The target is a TIGR03809 family protein from Methylobacterium.

Target sequence: MDIERLAETESTLSITDRLWRAEMRKVFGSDGVLLHGFGAERQGAPGTRLRTAFEARRSAIAAWRHVRRPAA

Starting antibody Fv, numbered sequentially along each chain: VH: EVQLVESGGGLVKPGGSLRLSCAASGFTISSYDMHWVRQAPGKGLEWVSSIFSDEITIYYADSVKGRFTISRDNSGNSLFLQMNSLRVEDTAVYYCARDDRVSGSSYYYGLFDNWGQGTLVTVSS VL: QSVLTQTPSASGTPGQRVTISCSGSRSNIGDNFVYWFQQFPGAAPQLLIYRNNKRQSGVPARFSGSKSDTSASLAISGLRSEDEAHYYCAAADLFFEEVVFGGGTKVTVL

Backbone model:
């Protein structure tokens, strides 16, 4: 496991997660993450700021998972 | 009355494939998020996969990603799990489950509010 | 392997109060609703408690749920022999984009 790469991916994930949560609260209100964060609505409509934040976060999660996984 | 009935389980050797089916009645699966959850003998519950009502959002547990494919047939009101490259650790009772959330709702009232009876998959040489 | 930590067993005599704990993290229990499931031997799980503390239709009032920070609790007051079952907590995890379960608690009525 590459410890430097793990730290980079954790940092990116933290940043993108905070941004996505902010957009969720903006669109759905203060409980937006609680009520909509696991469902399909978490991705936002195409062309919106929420969609952009969702996609950045999804990419950060994927990168972070990849660094953590043993080879298949 | 909401009912879910799984079928397609059985005995298979490691590396083999099985296709599980879940027949739904009393509701229309196209309007609901649907899930597979499994339970190894004597063990706890493990979420396997979800397919959301938007037909775009699909999730898999890391342990099955790349090997299992969730799908549905809306005209047949059925959910499926295609399981390839099966391993001994995939041995479990597989349950089909529904959320109580209807598409377009702002509330997530229940997670897995209805379950089938399960179908047993045994992966053994 | 369970992400949520449950007490593995609990027991009581009829009429007693039994409490089951479930411990997780911010990304699951902290940020999401907690759900509880009851499972009798040989049967599928059934939803018991949803949205931390709401009883599903048909669930007796002696069952109650609560959540504080990253931990959740299920209490059974007035324990009855028919409550002997396994109990599981669950929550979505927003970080891993998955549903996580506790390892289960076997409740025994003495």
């Amino acid at each position: 496991m590459d410890i430097e790469r793990l730290a980079e991916t954790e940092s990116t994930l933290s940043i993108t997660d905070r941004l996505w949560r902010a957009e969720m609260r903006k669109v759905f209100g203060s409980d937006g993450v609680l009520l909509h964060g696991f469902g399909a609505e978490r991705q936002g409509a195409p062309g919106t700021r929420l969609r952009t934040a969702f996609e950045a976060r999804r990419s950060a999660i994927a990168a972070w998972r990849h660094v953590r996984r043993p080879a298949a | 009355e909401v009912q879910l009935v799984e079928s397609g389980g059985g005995l298979v050797k490691p590396g083999g494939s099985l296709r599980l089916s879940c027949a739904a009645s009393g509701f229309t699966i196209s309007s609901y998020d649907m899930h597979w959850v499994r339970q190894a003998p004597g063990k706890g519950l493990e979420w396997v996969s979800s397919i959301f009502s938007d037909e775009i959002t699909i999730y898999y547990a890391d342990s099955v990603k790349g090997r299992f494919t969730i799908s549905r047939d809306n005209s047949g009101n059925s959910l499926f799990l295609q399981m390839n490259s099966l391993r001994v650790e995939d041995t479990a009772v597989y349950y089909c489950a529904r959320d109580d959330r209807v598409s377009g709702s702002s509330y997530y009232y229940g997670l897995f509010d209805n379950w089938g009876q399960g179908t047993l998959v045994t992966v053994s040489s | 392997q369970s992400v949520l930590t449950q007490t593995p067993s609990a027991s009581g005599t009829p009429g007693q109060r039994v409490t089951i704990s479930c411990s997780g993290s911010r990304s699951n229990i902290g940020d999401n609703f907690v759900y509880w499931f009851q499972q009798f031997p040989g049967a599928a799980p059934q939803l018991l408690i949803y949205r931390n503390n709401k009883r599903q239709s048909g669930v007796p009032a002696r069952f109650s749920g609560s959540k504080s920070d990253t931990s959740a609790s299920l209490a059974i007051s007035g324990l009855r022999s028919e409550d002997e079952a396994h109990y599981y907590c669950a929550a979505a995890d927003l970080f891993f984009e998955e549903v996580v379960f506790g390892g289960g608690t076997k409740v025994t009525v003495l």

Every structure and binding outcome here comes from computation, and none from measurement.

Trial 1. VL F95 rests against target L13, while VL E98 only grazes target F38. How does VL F95E/E98M compare with the starting design?

Result: It is predicted to bind far more weakly, so the starting design remains the template, the best design so far. The binder can no longer be placed reliably, leaving its new contacts unknown. A charge beside a hydrophobic leucine is a plausible cause, though the two changes are not separated.

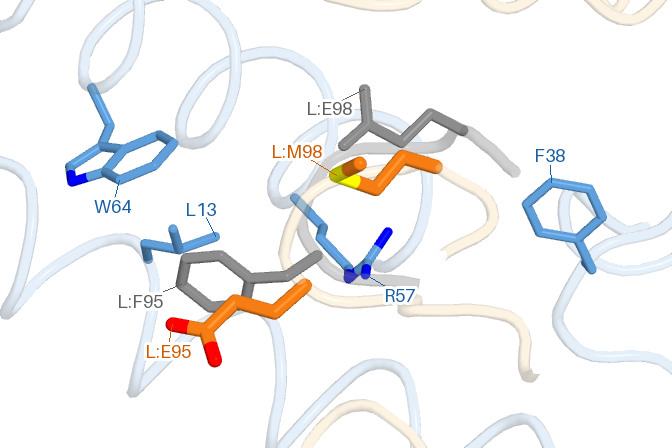
VL F95E/E98M is shown near target L13, F38, R57 and W64, with old side chains in gray, new ones in orange and target residues in blue. In every panel, a dashed line is a polar contact in that particular model; only those that persist from model to model count as bonds in the text.

Trial 2. VH Y59 lies against target R42 and hydrogen-bonds to it, while VH R101 and VL D31 form salt bridges with target E41 and R21, respectively. What follows from VH Y59D/R101H with VL D31G?

Result: Predicted binding is about the same, and the template stays. VH D59 pairs with target R42 and R58, and contacts appear elsewhere with target Q43, R58 and R65. The bridges to target E41 and R21 vanish, as does VH Y107's packing against target L35. Gains and losses may cancel.

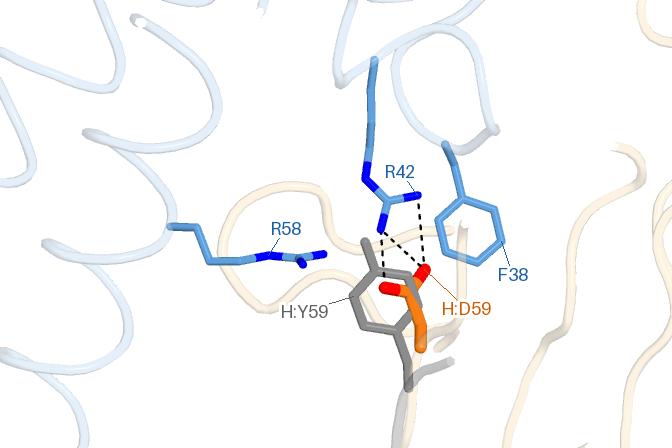
VH Y59D is shown with target F38, R42 and R58.

Trial 3. VH S106, in CDR-H3, shares a backbone hydrogen bond with target H36. What does VH S106N do?

Result: The prediction hardly moves, and the change is not kept. The asparagine only brushes target H36, and VH Y107 stops packing against target L35, suggesting that neither original contact is essential.

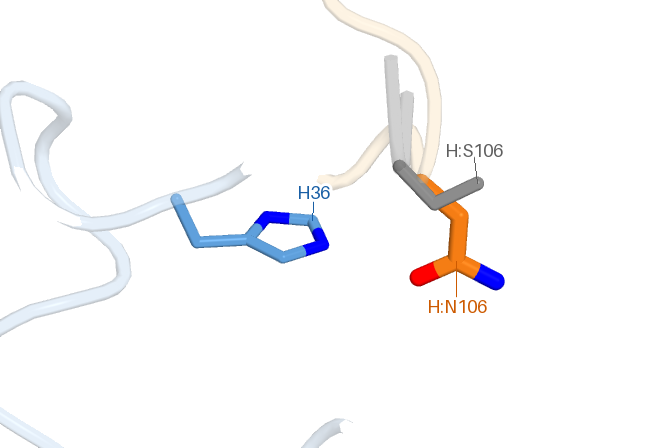
VH S106N appears beside target H36.

Trial 4. VL A92 and V99, in CDR-L3, sit against target F38, and VH Y108 lightly touches target L35 and F38. How does VH Y108F with VL A92V/V99P fare?

Result: It ties with the template, which is retained. Both new VL residues still meet target F38, although VL L94 no longer packs there, and VH F108 skims target L35. This patch seems to accept more than one nonpolar arrangement.

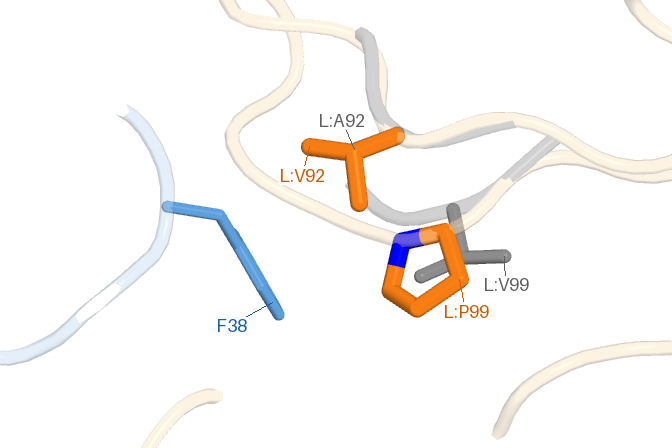
VL A92V/V99P is drawn with target F38.

Trial 5. VH T57 has faint contact with target A40, R42 and Q43. VL D31 forms a salt bridge with target R21, and VL N32 grazes target L34. What is the effect of VH T57F with VL D31Y/N32R?

Result: The predicted effect is strongly negative, and the changes are discarded. No dependable binding geometry emerges. Removing an acid and adding an arginine near target R21 could cause repulsion, and the new rings could crowd the interface, but no single change can be blamed.

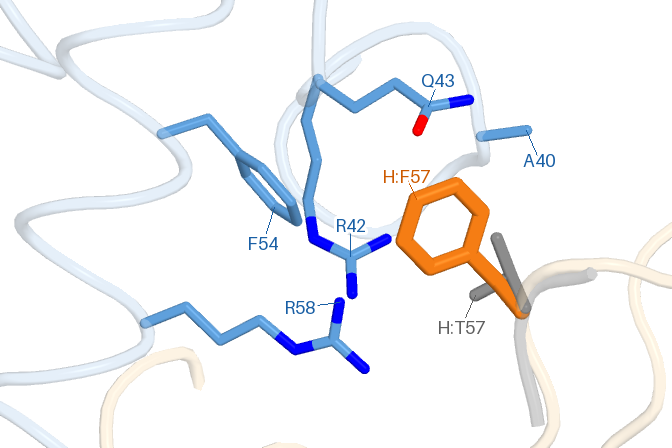
VH T57F is shown among target A40, R42, Q43, F54 and R58.

Trial 6. VH Y59, in CDR-H2, engages target R42 through packing and a hydrogen bond. How does VH Y59Q compare?

Result: It comes out level in the prediction, so the template stands. The glutamine lies against target F38 instead, and VH T57 gains a hydrogen bond to target Q43, which may offset the loss.

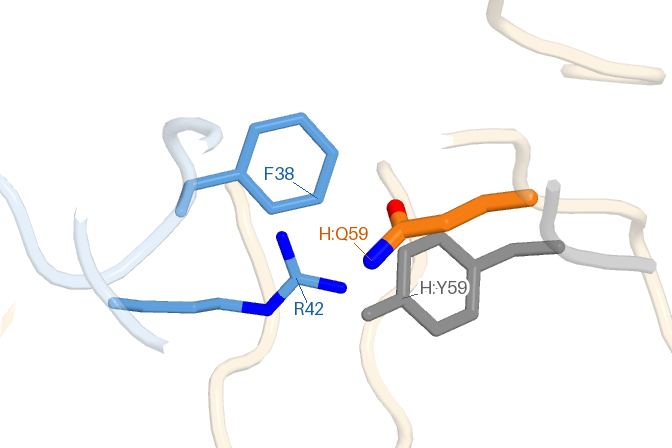
VH Y59Q appears with target F38 and R42.

Trial 7. In CDR-L3, VL A92 contacts target F38 and VL F95 contacts target L13. What happens with VL A92P/F95I?

Result: The pair outperforms the template in silico and is carried forward. VL P92 stays against target F38, while VL I95 reaches target W64 as well as L13. The branched isoleucine may fit this hydrophobic surface better than a flat ring, and proline may steady the loop by restricting its backbone. Either or both could account for the gain.

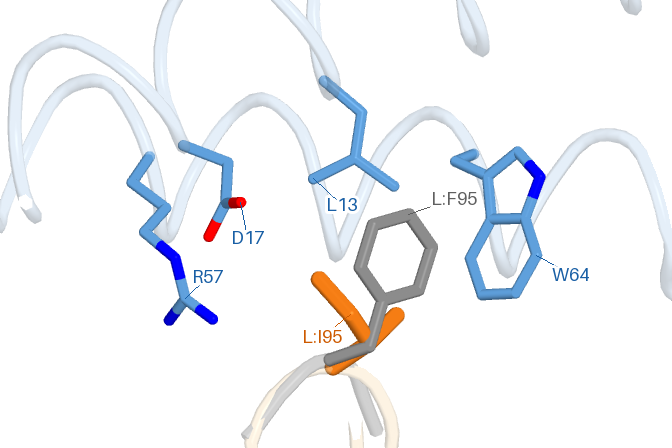
VL F95I is shown with target L13, D17, R57 and W64.

Trial 8. VH D54, in CDR-H2, rests on target A40. Does lengthening it with VH D54E matter?

Result: The predicted effect is neutral, and the aspartate stays. Glutamate keeps both the charge and the contact with target A40, so its extra reach apparently adds little.

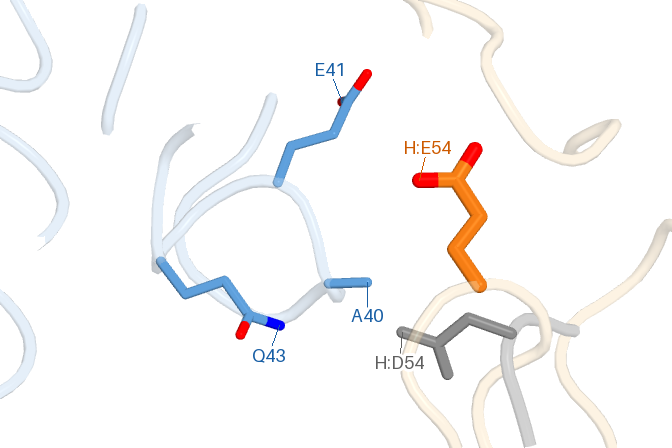
VH D54E is drawn near target A40, E41 and Q43.

Trial 9. VH Y107 leans on target L35, and VL E98 just reaches target F38. What comes of VH Y107E with VL E98H?

Result: The variant performs much like the template in silico and is set aside. VH E107 has no lasting contact with the target, and VL H98 only brushes target F38 and R65. The tyrosine's packing again looks dispensable.

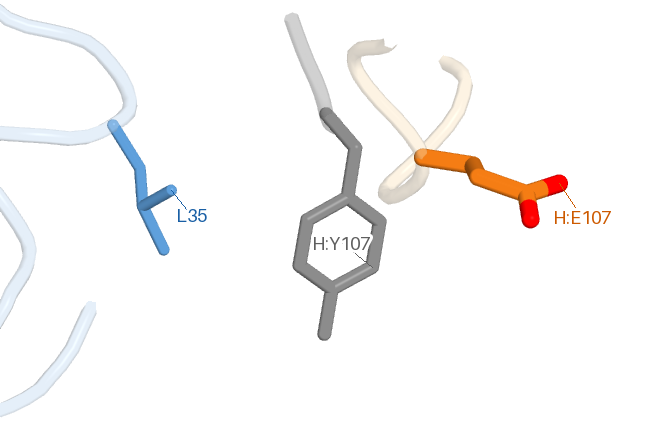
VH Y107E appears beside target L35.

Trial 10. VH D54 sits against target A40, whereas VH S105 has no consistent partner on the target. How does VH D54Y/S105D fare?

Result: This is a poorer predicted binder, so the template holds. VH Y54 still meets target A40, and VH D105 remains unengaged. The contacts do not explain the decline.

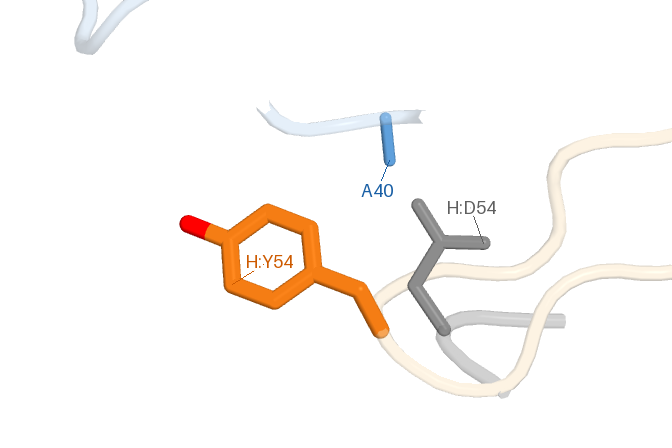
VH D54Y is shown near target A40, with the old binder laid onto the new pose.

Trial 11. VL F96, in CDR-L3, lies against target W64 and has a backbone hydrogen bond with target R65. What does VL F96L do?

Result: The design is predicted to bind more tightly and becomes the template. Leucine preserves both interactions, so the gain involves no new partner for this residue. A smaller aliphatic side chain may simply settle more comfortably against the tryptophan.

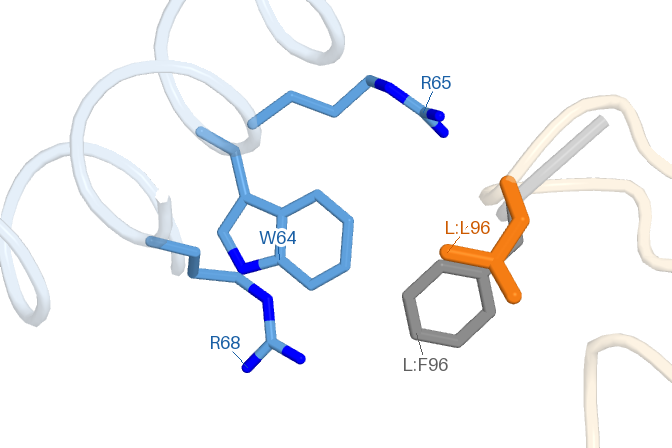
VL F96L is drawn with target W64, R65 and R68.

Trial 12. VL D31, in CDR-L1, makes a salt bridge with target R21. What is the effect of VL D31G alone?

Result: It comes out far behind in the prediction and is dropped. The glycine merely grazes target L34, and the bridge is gone. Since the same change was tolerated in trial 2, losing the bridge is probably costly when no other contacts make up for it.

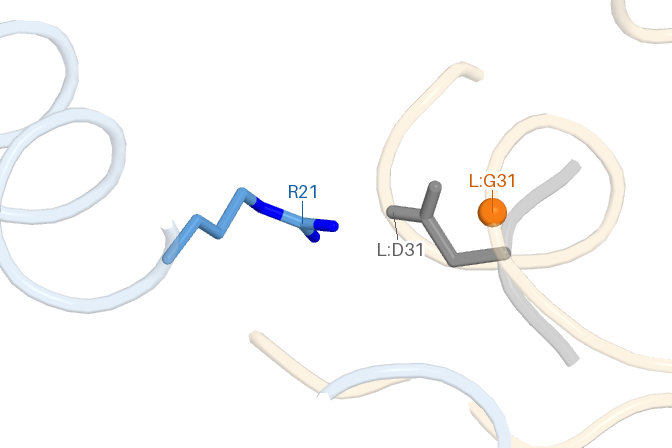
VL D31G appears beside target R21.

Trial 13. In the current template, VL E98 forms a salt bridge with target R65. How does VL E98A compare?

Result: Predicted binding is essentially unchanged, and the template is retained. The alanine only skims target F38, but neighbouring VL E97 takes over the bridge to target R65, which likely covers the loss.

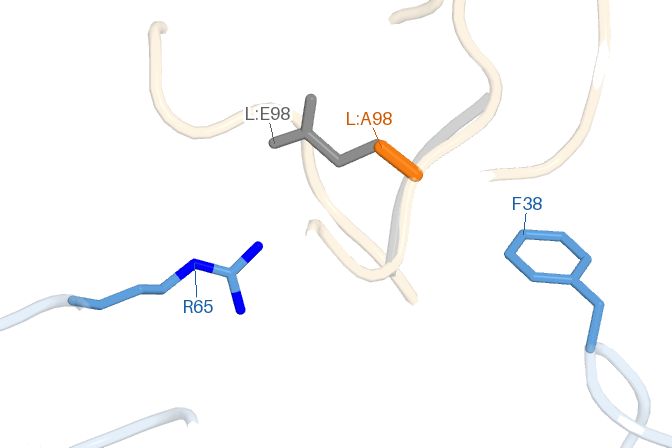
VL E98A is shown with target F38 and R65.

Trial 14. VL D31 and E98 pair with target R21 and R65, respectively, and VL N32 lightly touches target L34. What happens with VL D31G/N32S/E98A?

Result: The predicted effect is positive, and all three changes enter the template. The new residues make only glancing contacts, but VL R26 now packs against target R18, despite their like charges, and gains a backbone hydrogen bond with target R21. Smaller residues may let CDR-L1 settle differently, replacing the lost bridge. VL N32S is never tested alone, so the credit belongs to the combination, whose outcome trials 12 and 13 would not have suggested.

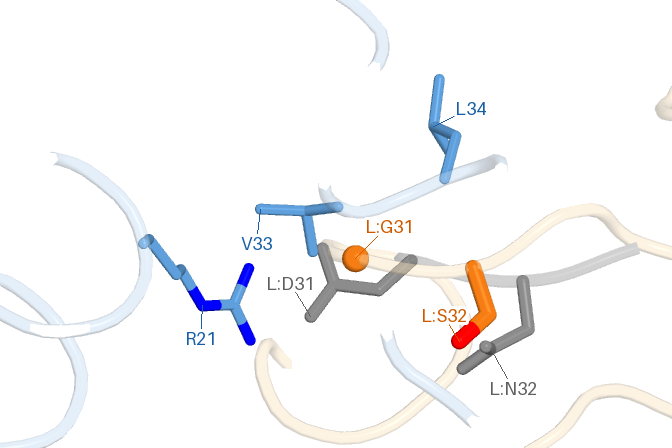
VL D31G/N32S is drawn near target R21, V33 and L34.

Trial 15. VH Y108, in CDR-H3, now rests against target F38. What follows from VH Y108S?

Result: The two designs are about even in the prediction, and the tyrosine stays. Serine makes no sustained contact with the target. CDR-L3 and VH F52 probably cover target F38 well enough without this ring.

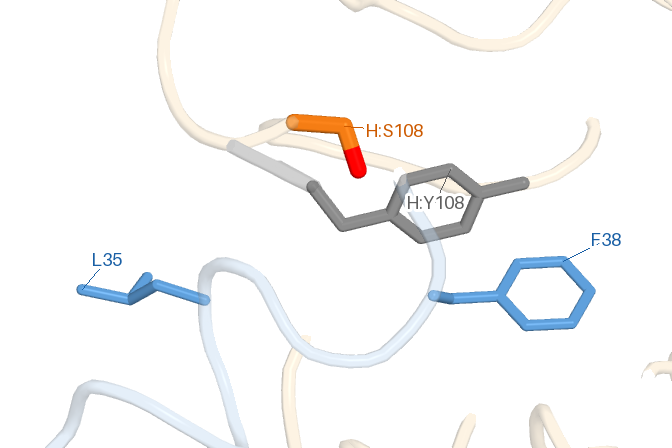
VH Y108S appears with target L35 and F38.

Trial 16. VL R26 forms a salt bridge with target D17, lies along the like-charged target R18 and R21, and has a backbone hydrogen bond with the latter. How does VL R26P fare?

Result: It underperforms in silico, so the arginine is kept. Proline retains the backbone bond but gives up the bridge and the packing, and VL G30 loses its own backbone bond with target R21. The arginine's contacts seem to outweigh any repulsion, though proline may also distort the loop.

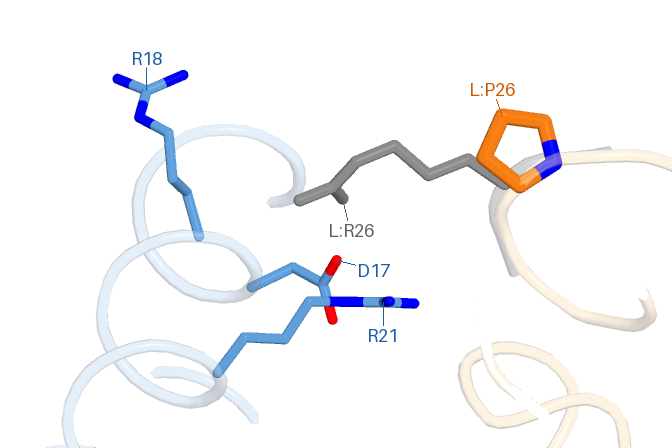
VL R26P is shown with target D17, R18 and R21.

Trial 17. VH D33, in CDR-H1, has no stable contact with the target. What is the effect of VH D33N?

Result: The variant is a better predicted binder and takes over as the template. The asparagine does not engage the target either, and VH Y59 loses a hydrogen bond to the backbone of target F38. These contacts leave the gain unexplained, though removing a charge near the interface might help indirectly.

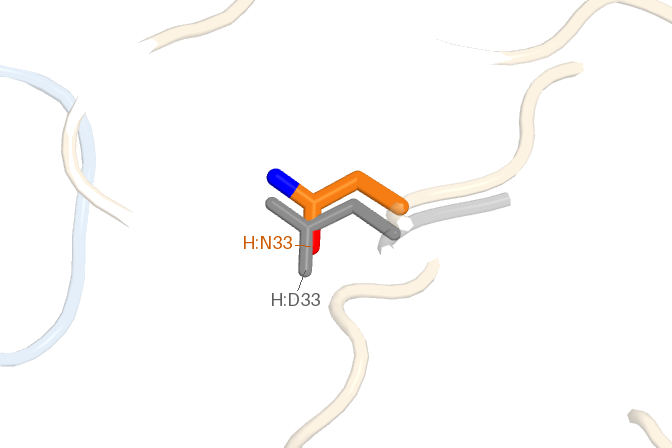
VH D33N is shown with no target residue close enough to be drawn.

Trial 18. VH L111 has no regular target contact, VL G31 brushes target R21, V33 and L34, and VL P92 sits against target F38. What comes of VH L111W with VL G31D/P92A?

Result: Binding is predicted to be weaker, and the template stands. VH W111 and VL A92 both meet target F38, and VL D31 restores its bridge to target R21. However, VL R26 and G30 lose their backbone bonds with that arginine, and VL R26 stops packing against it. The two ways of holding target R21 may compete, although the bulky tryptophan or the loss of proline could also contribute.

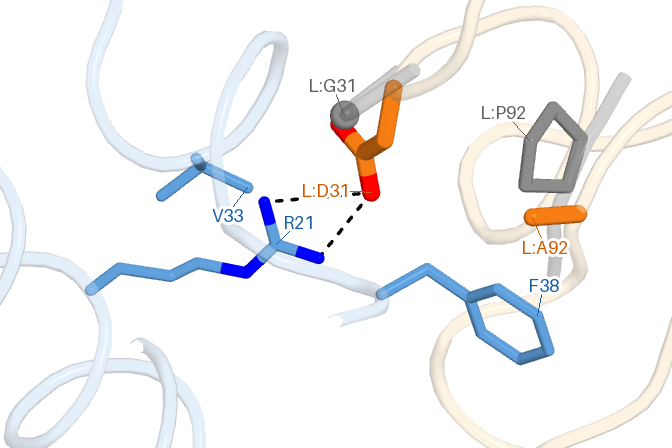
VL G31D/P92A is drawn with target R21, V33 and F38.

The best design overall is the template from trial 17, carrying VH D33N and VL D31G/N32S/A92P/F95I/F96L/E98A. It is predicted to bind far more tightly than the starting design, and its interface is modelled with confidence.

Final sequence: VH: EVQLVESGGGLVKPGGSLRLSCAASGFTISSYNMHWVRQAPGKGLEWVSSIFSDEITIYYADSVKGRFTISRDNSGNSLFLQMNSLRVEDTAVYYCARDDRVSGSSYYYGLFDNWGQGTLVTVSS VL: QSVLTQTPSASGTPGQRVTISCSGSRSNIGGSFVYWFQQFPGAAPQLLIYRNNKRQSGVPARFSGSKSDTSASLAISGLRSEDEAHYYCAAPDLILEAVVFGGGTKVTVL

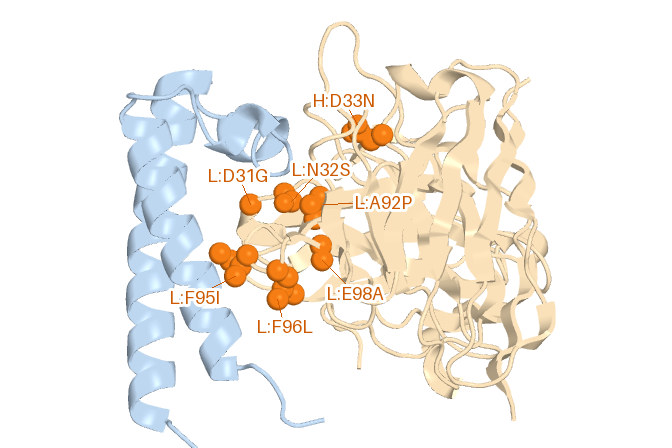
The whole final complex shows the target in pale blue and the binder in pale orange, with side chains that differ from the start as orange spheres.

Against this target, the predictions favor a hydrophobic CDR-L3 at the centre of the interface. VL P92, L94 and V99 gather around target F38 together with VH F52 and Y59, and VL L94 also meets target W20 and G37. Aliphatic side chains suit the helical surface nearby, where VL I95 covers target L13, I61 and W64, and leucine is preferred to phenylalanine at VL 96.

Around this core, the favored design gives the target's charged residues polar partners. VL E97 pairs with target R42, VH D62 with target R65, and VL R26 with target D17. With small residues at VL 31 and 32, backbone hydrogen bonds hold target R21. Neutral asparagine is preferred to aspartate at VH 33, while VH 59 and VH 106 to 108 tolerate the changes tried.

The predictions argue against proline at VL 26 and against removing VL D31 without compensating contacts. Less certainly, since these changes came in groups, they also disfavor a charge at VL 95 and added bulk at VL 31 and 32 or at VH 54, 57 and 111.